# Fitting a nanobody to a Larkinella nucleotidyltransferase domain

Oily side chains favor burial, while charged ones need water or a partner. How can one binder satisfy both on a surface where aromatic rings lie beside acidic groups? That is the problem posed by this site on a nucleotidyltransferase domain-containing protein from Larkinella. Every structure and binding outcome here is computed, and none is measured in a lab.

Target sequence: MLHSSLQAKLPQLIALLKNHKVKRAYAFGSVCTDRFTTQSDIDLLIDFEISEPFDGYAENFWNLEEELQKLLNRSVDLVPQHTLRNPYFISSVNRTRIPLYE

Starting nanobody: QVQLQESGGGLVQAGGSLRLSCAASGHTFLIKVVGWFRQAPGKEREFVGAIFTRTGRTSYADSVKDRFTISRDNAKNTVYLEMNNLKPEDTAVYYCAARLYNGDDVSTENWYDYWGQGTQVTVSS

In silico complex, binder last:
Amino acid sequence: MLHSSLQAKLPQLIALLKNHKVKRAYAFGSVCTDRFTTQSDIDLLIDFEISEPFDGYAENFWNLEEELQKLLNRSVDLVPQHTLRNPYFISSVNRTRIPLYE
Amino acid sequence: QVQLQESGGGLVQAGGSLRLSCAASGHTFLIKVVGWFRQAPGKEREFVGAIFTRTGRTSYADSVKDRFTISRDNAKNTVYLEMNNLKPEDTAVYYCAARLYNGDDVSTENWYDYWGQGTQVTVSS
């Protein structure tokens, strides 16, 4: 179940993600569980509109991360879907992930 | 997407010092943790230490605490392992590894996605 503090900001969160070329996104990790605390990071799996590197990818990523941290008032761990290759991590993500939008 | 290359290994006398480098290339802005691991002949690979690239926070195995220091140069996309007061038991192939997400369990090698090829460190008595 997605933690209520993230649900409350979901419209703004989705708008920010879309404005930074993210075509679909998921939450995962503790924010999707009863173990989420005020000390927890927010973990997001994001899928960009463009599947290959694009000009300004690094700047787009940094700007998105910074804006998300401002919106959510905590650390945000952004994981692009194209970087998923570790089976232990993939299993961990799949156990808890919740779509934000598709 | 990310490539890592260790350098700086070699032969050193016991009590001596050596600095290893881990140079990252590719999508380096995605790296959240760089870890150092080592493998002596006939042994399993073991954790040495790690650095969180954003904060500079470090964590070390007990066997190397107080002798080894991990630092970073984000402008060069390079992490360093400074090894002091080296002992023959530090002889190993040293690997750097990167993972693209945060988390407190930095000592477990299964969670690192990208690995260098390793650099040999040999400490003679």

Numbering is sequential along each chain, with no antibody scheme. Each step changes the nanobody, usually in its binding loops, the CDRs, and compares it with the reference, the best design so far.

## 1. Y101L and W111N

In CDR3, Y101 rests on the target's F89, and W111 on its Y88, F89 and S92. Would you call replacing both a gain or a loss?

Seemingly a large loss in predicted binding. The variant finds no reliable placement, plausibly because two rings leave the same aromatic patch at once. The starting design remains the reference.

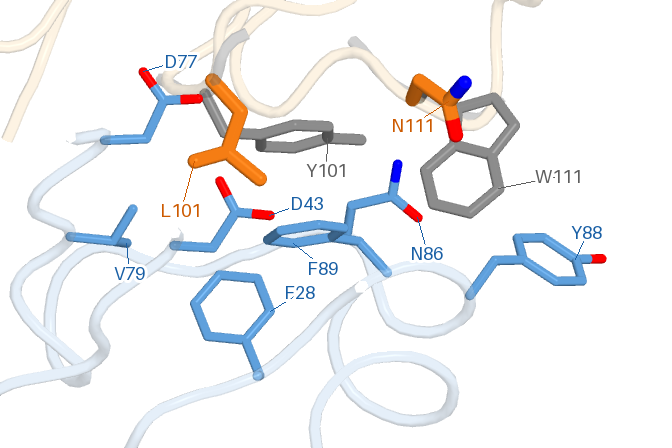
Y101L and W111N near the target's N86, Y88 and F89, with old side chains gray, new ones orange and target residues blue. Throughout, dashed lines are the polar contacts of just the one model drawn; the text follows the consensus of the predictions, so the two can differ.

## 2. H27Y and W111F

H27 in CDR1 lies against the target's P53 and Y57, while W111 covers its Y88, F89 and S92. Is this pair beneficial, detrimental or neutral?

Neutral, by prediction, so neither change is kept. Y27 adds the target's H82, while F111 retains only Y88. A gain may offset a loss, or both may matter little.

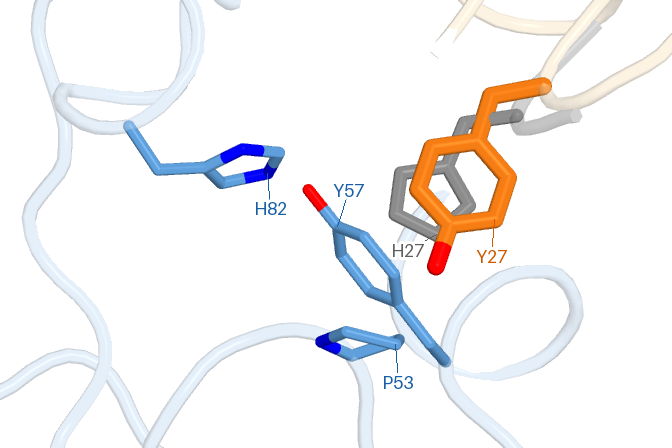
H27Y with the target's P53, Y57 and H82.

## 3. Y101W and N102K

Y101 touches the target's F89, and the backbone of N102 hydrogen-bonds to its D77. Do these changes make the binder stickier?

Yes, stickier in the model, and both enter the reference. W101 spans the target's N86 and F89. K102 keeps the backbone bond, lies along D77, and hydrogen-bonds to the target's S75 and V76 backbone. The binder's H27 leaves the target's Y57. A broader ring and a long amine beside an acidic strand could each help.

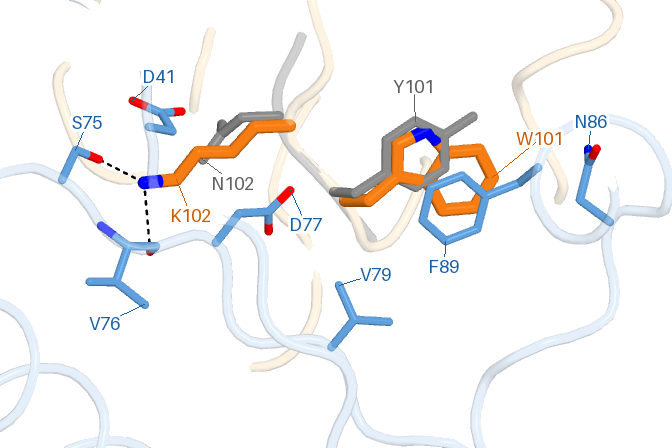
N102K and Y101W with the target's S75, V76, D77, N86 and F89.

## 4. R54Y and Y114A

R54 in CDR2 forms a salt bridge with the target's E65. Y114 in CDR3 packs against and hydrogen-bonds to its R85. Is the variant a weaker or stronger partner?

Weaker, the prediction suggests, so it is set aside. Neither new residue holds a lasting contact, and the binder's K32 loses the target's D77 and L78. A new backbone bond from the binder's Y112 to the target's N86 apparently cannot compensate.

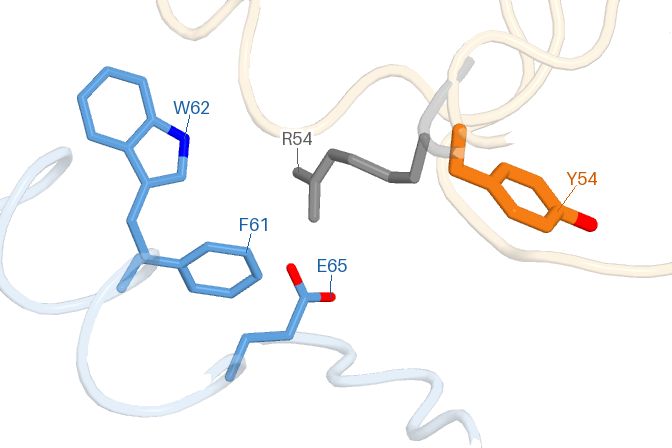
R54Y with the target's F61, W62 and E65.

## 5. R54D and N110D

R54 pairs with the target's E65. N110 in CDR3 leans on its Y88 and bonds through the backbone to its N86. What's the verdict on two aspartates?

Unfavorable, with much weaker predicted binding and no dependable pose. The reference stays. An acid facing E65 may turn attraction into repulsion, though D110 could share the blame.

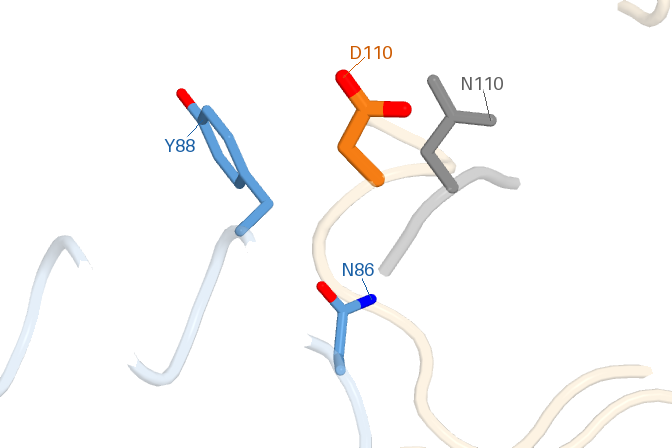
N110D with the target's N86 and Y88.

## 6. N110F and W111H

N110 contacts the target's N86 and Y88, and W111 its Y88 and F89. In your view, is this a gain or a loss?

Seemingly a wash for predicted binding, so the reference holds. F110 keeps the backbone bond to N86, which needs no particular side chain, and H111 touches only Y88. The binder's W101 shifts from N86 to Y88 and its K102 pairs with the target's D41, perhaps offsetting the lost contacts.

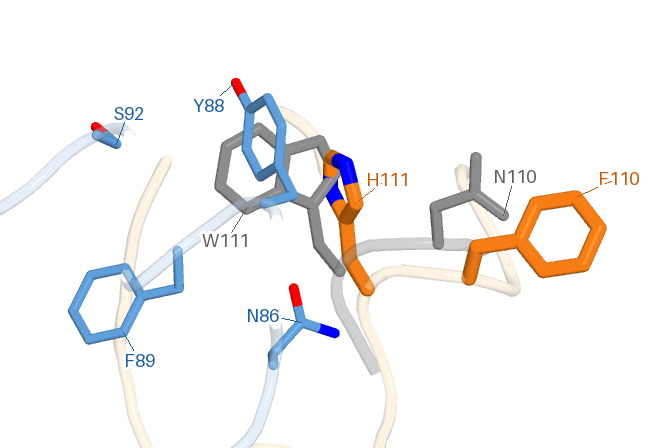
W111H and N110F with the target's N86, Y88, F89 and S92.

## 7. F29M and Y114H

F29 in CDR1 nestles among the target's helical Y57, A58, F61 and W62, while Y114 holds its R85. Which label fits: beneficial, detrimental or neutral?

Strongly detrimental, as computed, and neither is kept. M29 misses W62, and H114 has no stable partner. The binder's W101 and D113 also lose packing on the target's N86 and R85, respectively. Flexible methionine may fill an aromatic cluster less well than a flat ring.

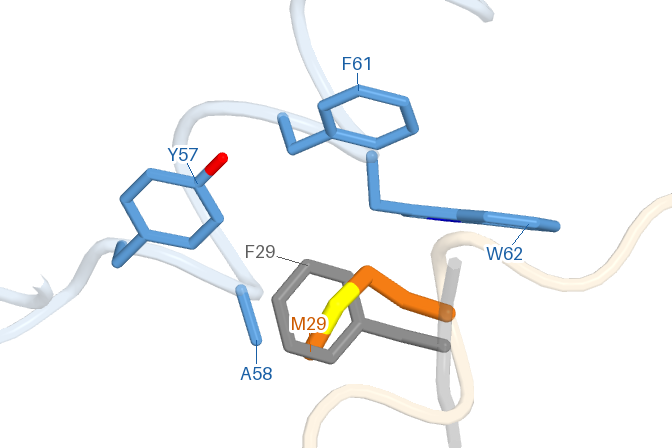
F29M with the target's Y57, A58, F61 and W62.

## 8. N110S and Y114D

N110 meets the target's N86 and Y88, and Y114 lies on its R85. Does this pair make the binder stickier?

No, it is modelled as less sticky and is dropped. S110 preserves both contacts, and D114 forms a salt bridge with R85. However, the binder's D113 loses R85 and N86, and its W101 loses N86. One new charge pair may not repay a disturbed neighborhood.

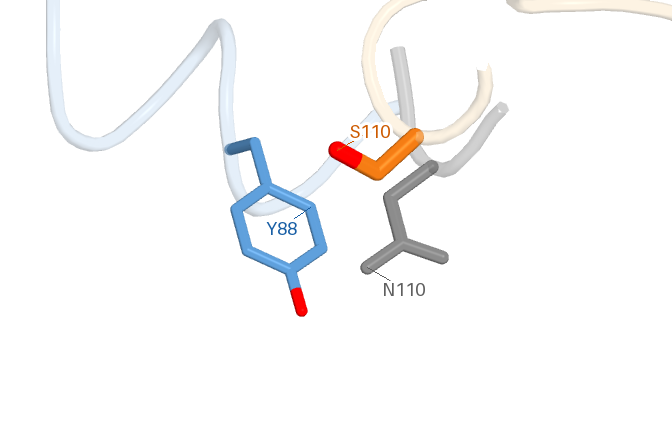
N110S with the target's Y88.

## 9. L100F and D105I

In CDR3, L100 sits against the target's T83, while D105 has no lasting contact. Is the variant a weaker or stronger partner?

Stronger, the model suggests, and it becomes the reference. F100 still touches T83, and I105 stays unengaged. The binder's K102 trades its bond to the target's V76 for a salt bridge with D41. A ring may cover T83 better, or shedding an acid may suit this acidic site; the contacts do not decide.

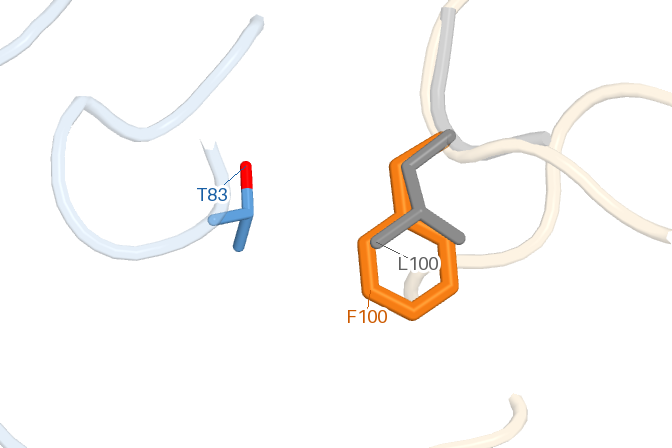
L100F with the target's T83.

## 10. G103I and T108S

In CDR3, G103 only grazes the target's D77, and T108 makes no consistent contact. What's the verdict?

Favorable: predicted binding improves, and both are carried forward. I103 packs against the target's F28 and F89, and the binder's D104 gains a hydrogen bond to its S92. S108 stays unengaged, and the binder's K32 loses a salt bridge with the target's E65. Filling an oily gap is the likeliest reason, though neither change is tested alone.

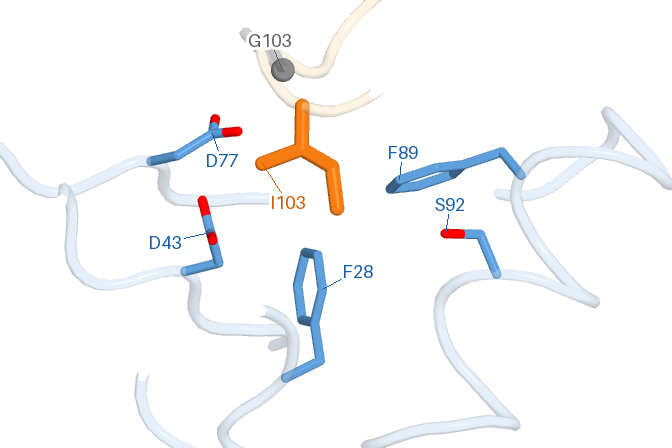
G103I with the target's F28, D77, F89 and S92.

## 11. F100L and W101Y

F100 touches the target's T83, and W101 its N86 and F89. Would you expect a gain or a loss from restoring their starting residues?

Seemingly a large predicted loss, so the reference stands. L100 keeps T83, while Y101 keeps F89 and hydrogen-bonds to N86. Yet the binder's I103 loses the target's F28, and its D104 and W111 lose the target's S92. The larger side chains may brace the whole loop.

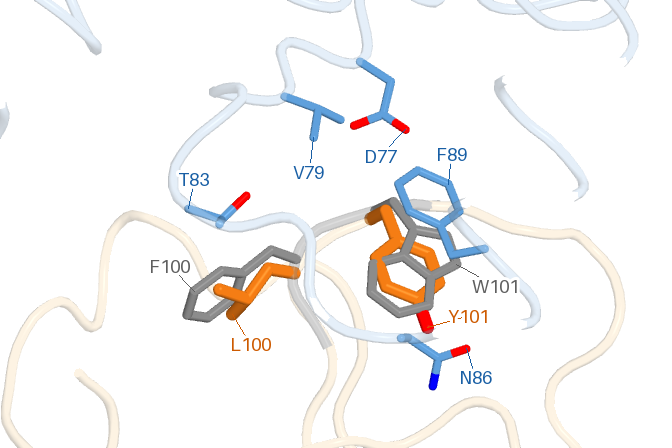
W101Y and F100L with the target's T83, N86 and F89.

## 12. K32R and W101Y

K32 in CDR1 pairs with the target's D77 and bonds to its L78 backbone. W101 covers its N86 and F89. Beneficial, detrimental or neutral?

Heavily detrimental in the prediction, and discarded. R32 bridges the target's E65 and D77 but gives up L78. Y101 behaves as in step 11, and the same F28 and S92 contacts vanish, which casts suspicion on the shared change.

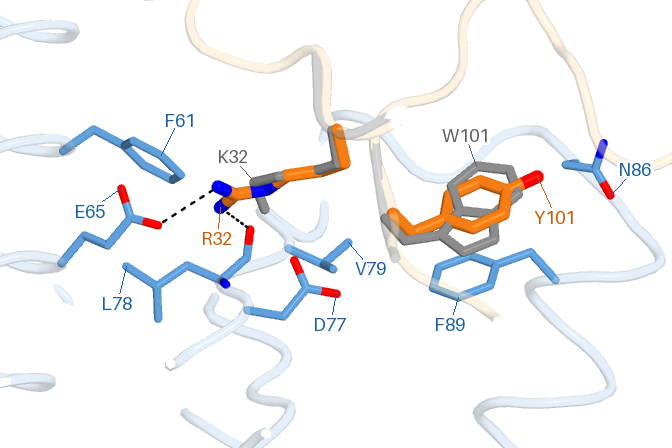
W101Y and K32R with the target's E65, D77, L78, N86 and F89.

## 13. L30R and Y112I

L30 in CDR1 tucks against the target's F61 and P80, while Y112 in CDR3 just brushes its N86. Is the binder stickier with these changes?

No, far less sticky by computation, with no trustworthy pose. The reference is unchanged. Arginine may bring a charge into an oily spot, though Y112 could also support the loop's shape.

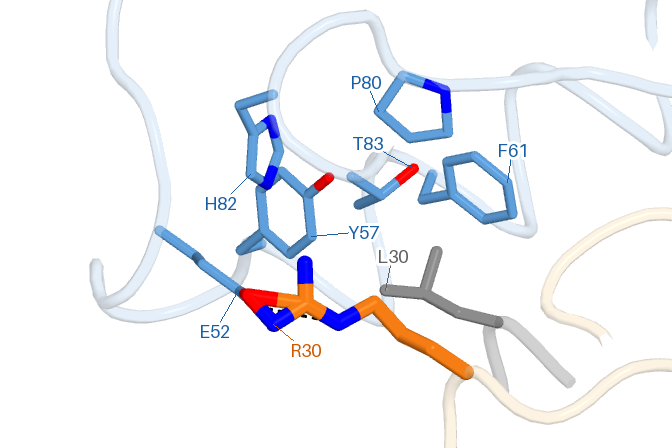
L30R with the target's F61 and P80.

## 14. F100Y and Y114W

F100 rests on the target's T83, and Y114 now only skims its R85. Do larger aromatics make a weaker or stronger partner?

Much weaker, the model indicates, so neither stays. Both new residues keep the old contacts, but the binder's I103, D104 and D113 lose their hold on the target's F28, S92 and R85, respectively. Extra bulk may shift CDR3, though the contacts do not show which change is responsible.

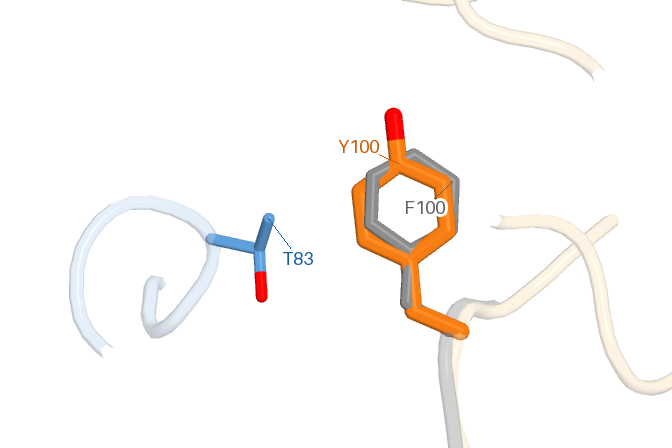
F100Y with the target's T83.

## 15. R54G and W101Y

R54 lies on the target's W62 and pairs with its E65, while W101 spans its N86 and F89. What's the verdict here?

Unfavorable, with far weaker modelled binding, and the reference remains. G54 holds nothing, and Y101 keeps only F89. The binder's K32 swaps the target's D77 and L78 for E65, perhaps drawn to the unpaired acid, and its I103 loses the target's F28.

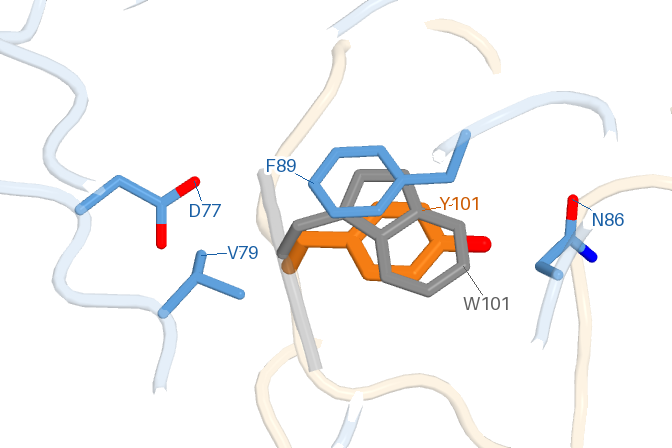
W101Y with the target's D77, V79, N86 and F89.

## 16. W101Y and K102R

W101 touches the target's N86 and F89, and K102 engages its D41, S75 and D77. Would you call this a gain or a loss?

Seemingly a large loss in expected binding, so it is not adopted. R102 reproduces lysine's contacts, but Y101 misses N86, and the binder's D104 loses the target's S92. W101Y has now fared badly with four different companions, suggesting that tryptophan matters here.

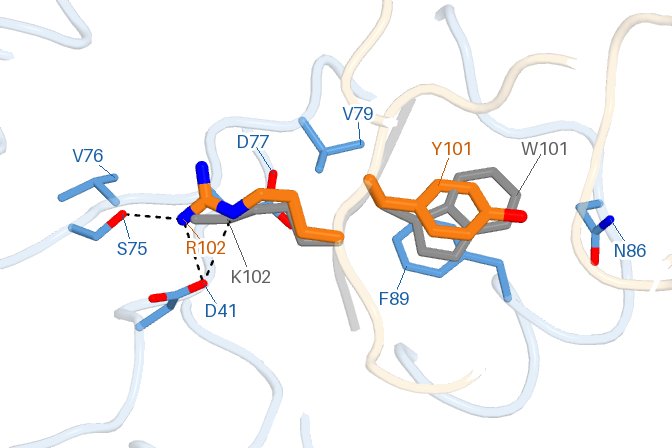
K102R and W101Y with the target's D41, S75, D77, N86 and F89.

## 17. F29Y and D104H

F29 packs against the target's Y57, A58 and F61, and D104 hydrogen-bonds to its S92. Which label would you choose: beneficial, detrimental or neutral?

Detrimental, as predicted, and neither is retained. Y29 adds the target's W62, and H104 adds its F89 while keeping S92. But the binder's I103 loses the target's F28, and its W111 loses S92. The new contacts may displace better ones.

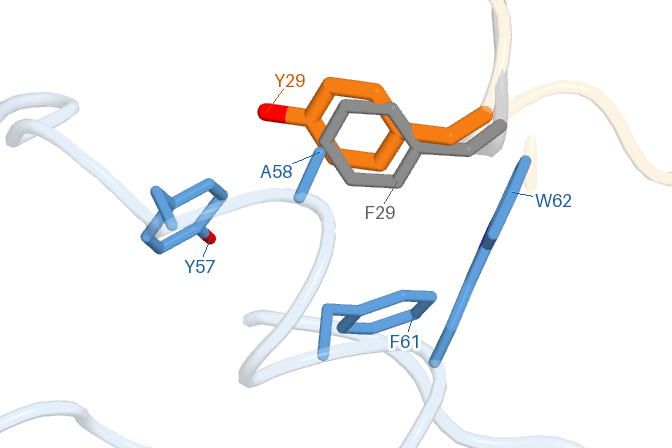
F29Y with the target's Y57, A58, F61 and W62.

## 18. F29L and Y112I

F29 sits among the target's Y57, A58 and F61, and Y112 hardly reaches its N86. Does this pair make the binder stickier?

No, it is predicted to be much less sticky, with no reliable placement, and is dropped. Leucine may fit the aromatic cluster poorly, but Y112I also accompanies the lost pose in step 13, so either could be responsible.

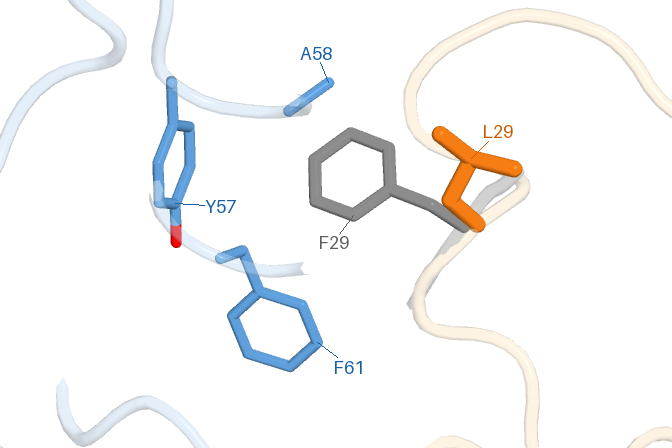
F29L overlaid on the reference's pose, with the target's Y57, A58 and F61.

## What the target wants

The best design comes from step 10 and carries L100F, Y101W, N102K, G103I, D105I and T108S. It is predicted to bind far better than the start, with a confidently modelled interface.

Final nanobody: QVQLQESGGGLVQAGGSLRLSCAASGHTFLIKVVGWFRQAPGKEREFVGAIFTRTGRTSYADSVKDRFTISRDNAKNTVYLEMNNLKPEDTAVYYCAARFWKIDIVSSENWYDYWGQGTQVTVSS

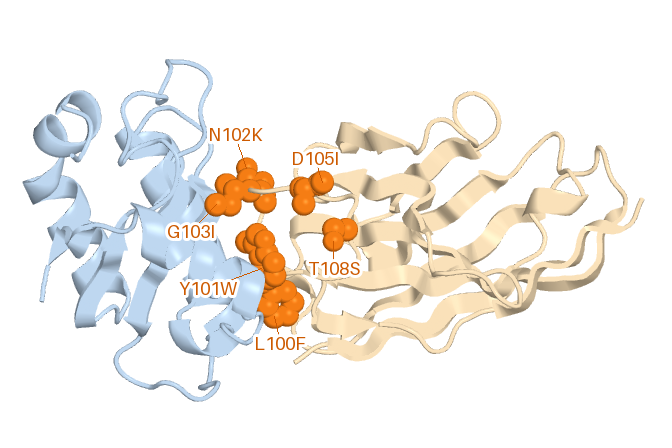
The final complex, with the target pale blue, the binder pale orange and side chains that differ from the start as orange spheres.

Because changes come in pairs, preferences at single positions are inferences. The predictions favor hydrophobic cover on two patches. The binder's F29 and L30 meet the target's Y57, A58, F61 and P80. In CDR3, F100 covers the target's T83, W101 its N86 and F89, and I103 its F28 and F89. The binder's W111 lies on the target's Y88, F89 and S92, though smaller rings appear tolerable there.

They also favor positive side chains facing the target's acids: the binder's K32 at D77, R54 at E65, and K102 at D41 and along D77. Hydrogen bonds complete the fit, from the binder's D104 to the target's S92, and from its D113 and N110 backbone to the target's N86.

The predictions argue against shrinking the binder's W101, removing its R54 charge, putting a charge at position 30, or replacing F29, Y112 or Y114. Above all, they caution against adding a contact at the cost of its neighbors' fit.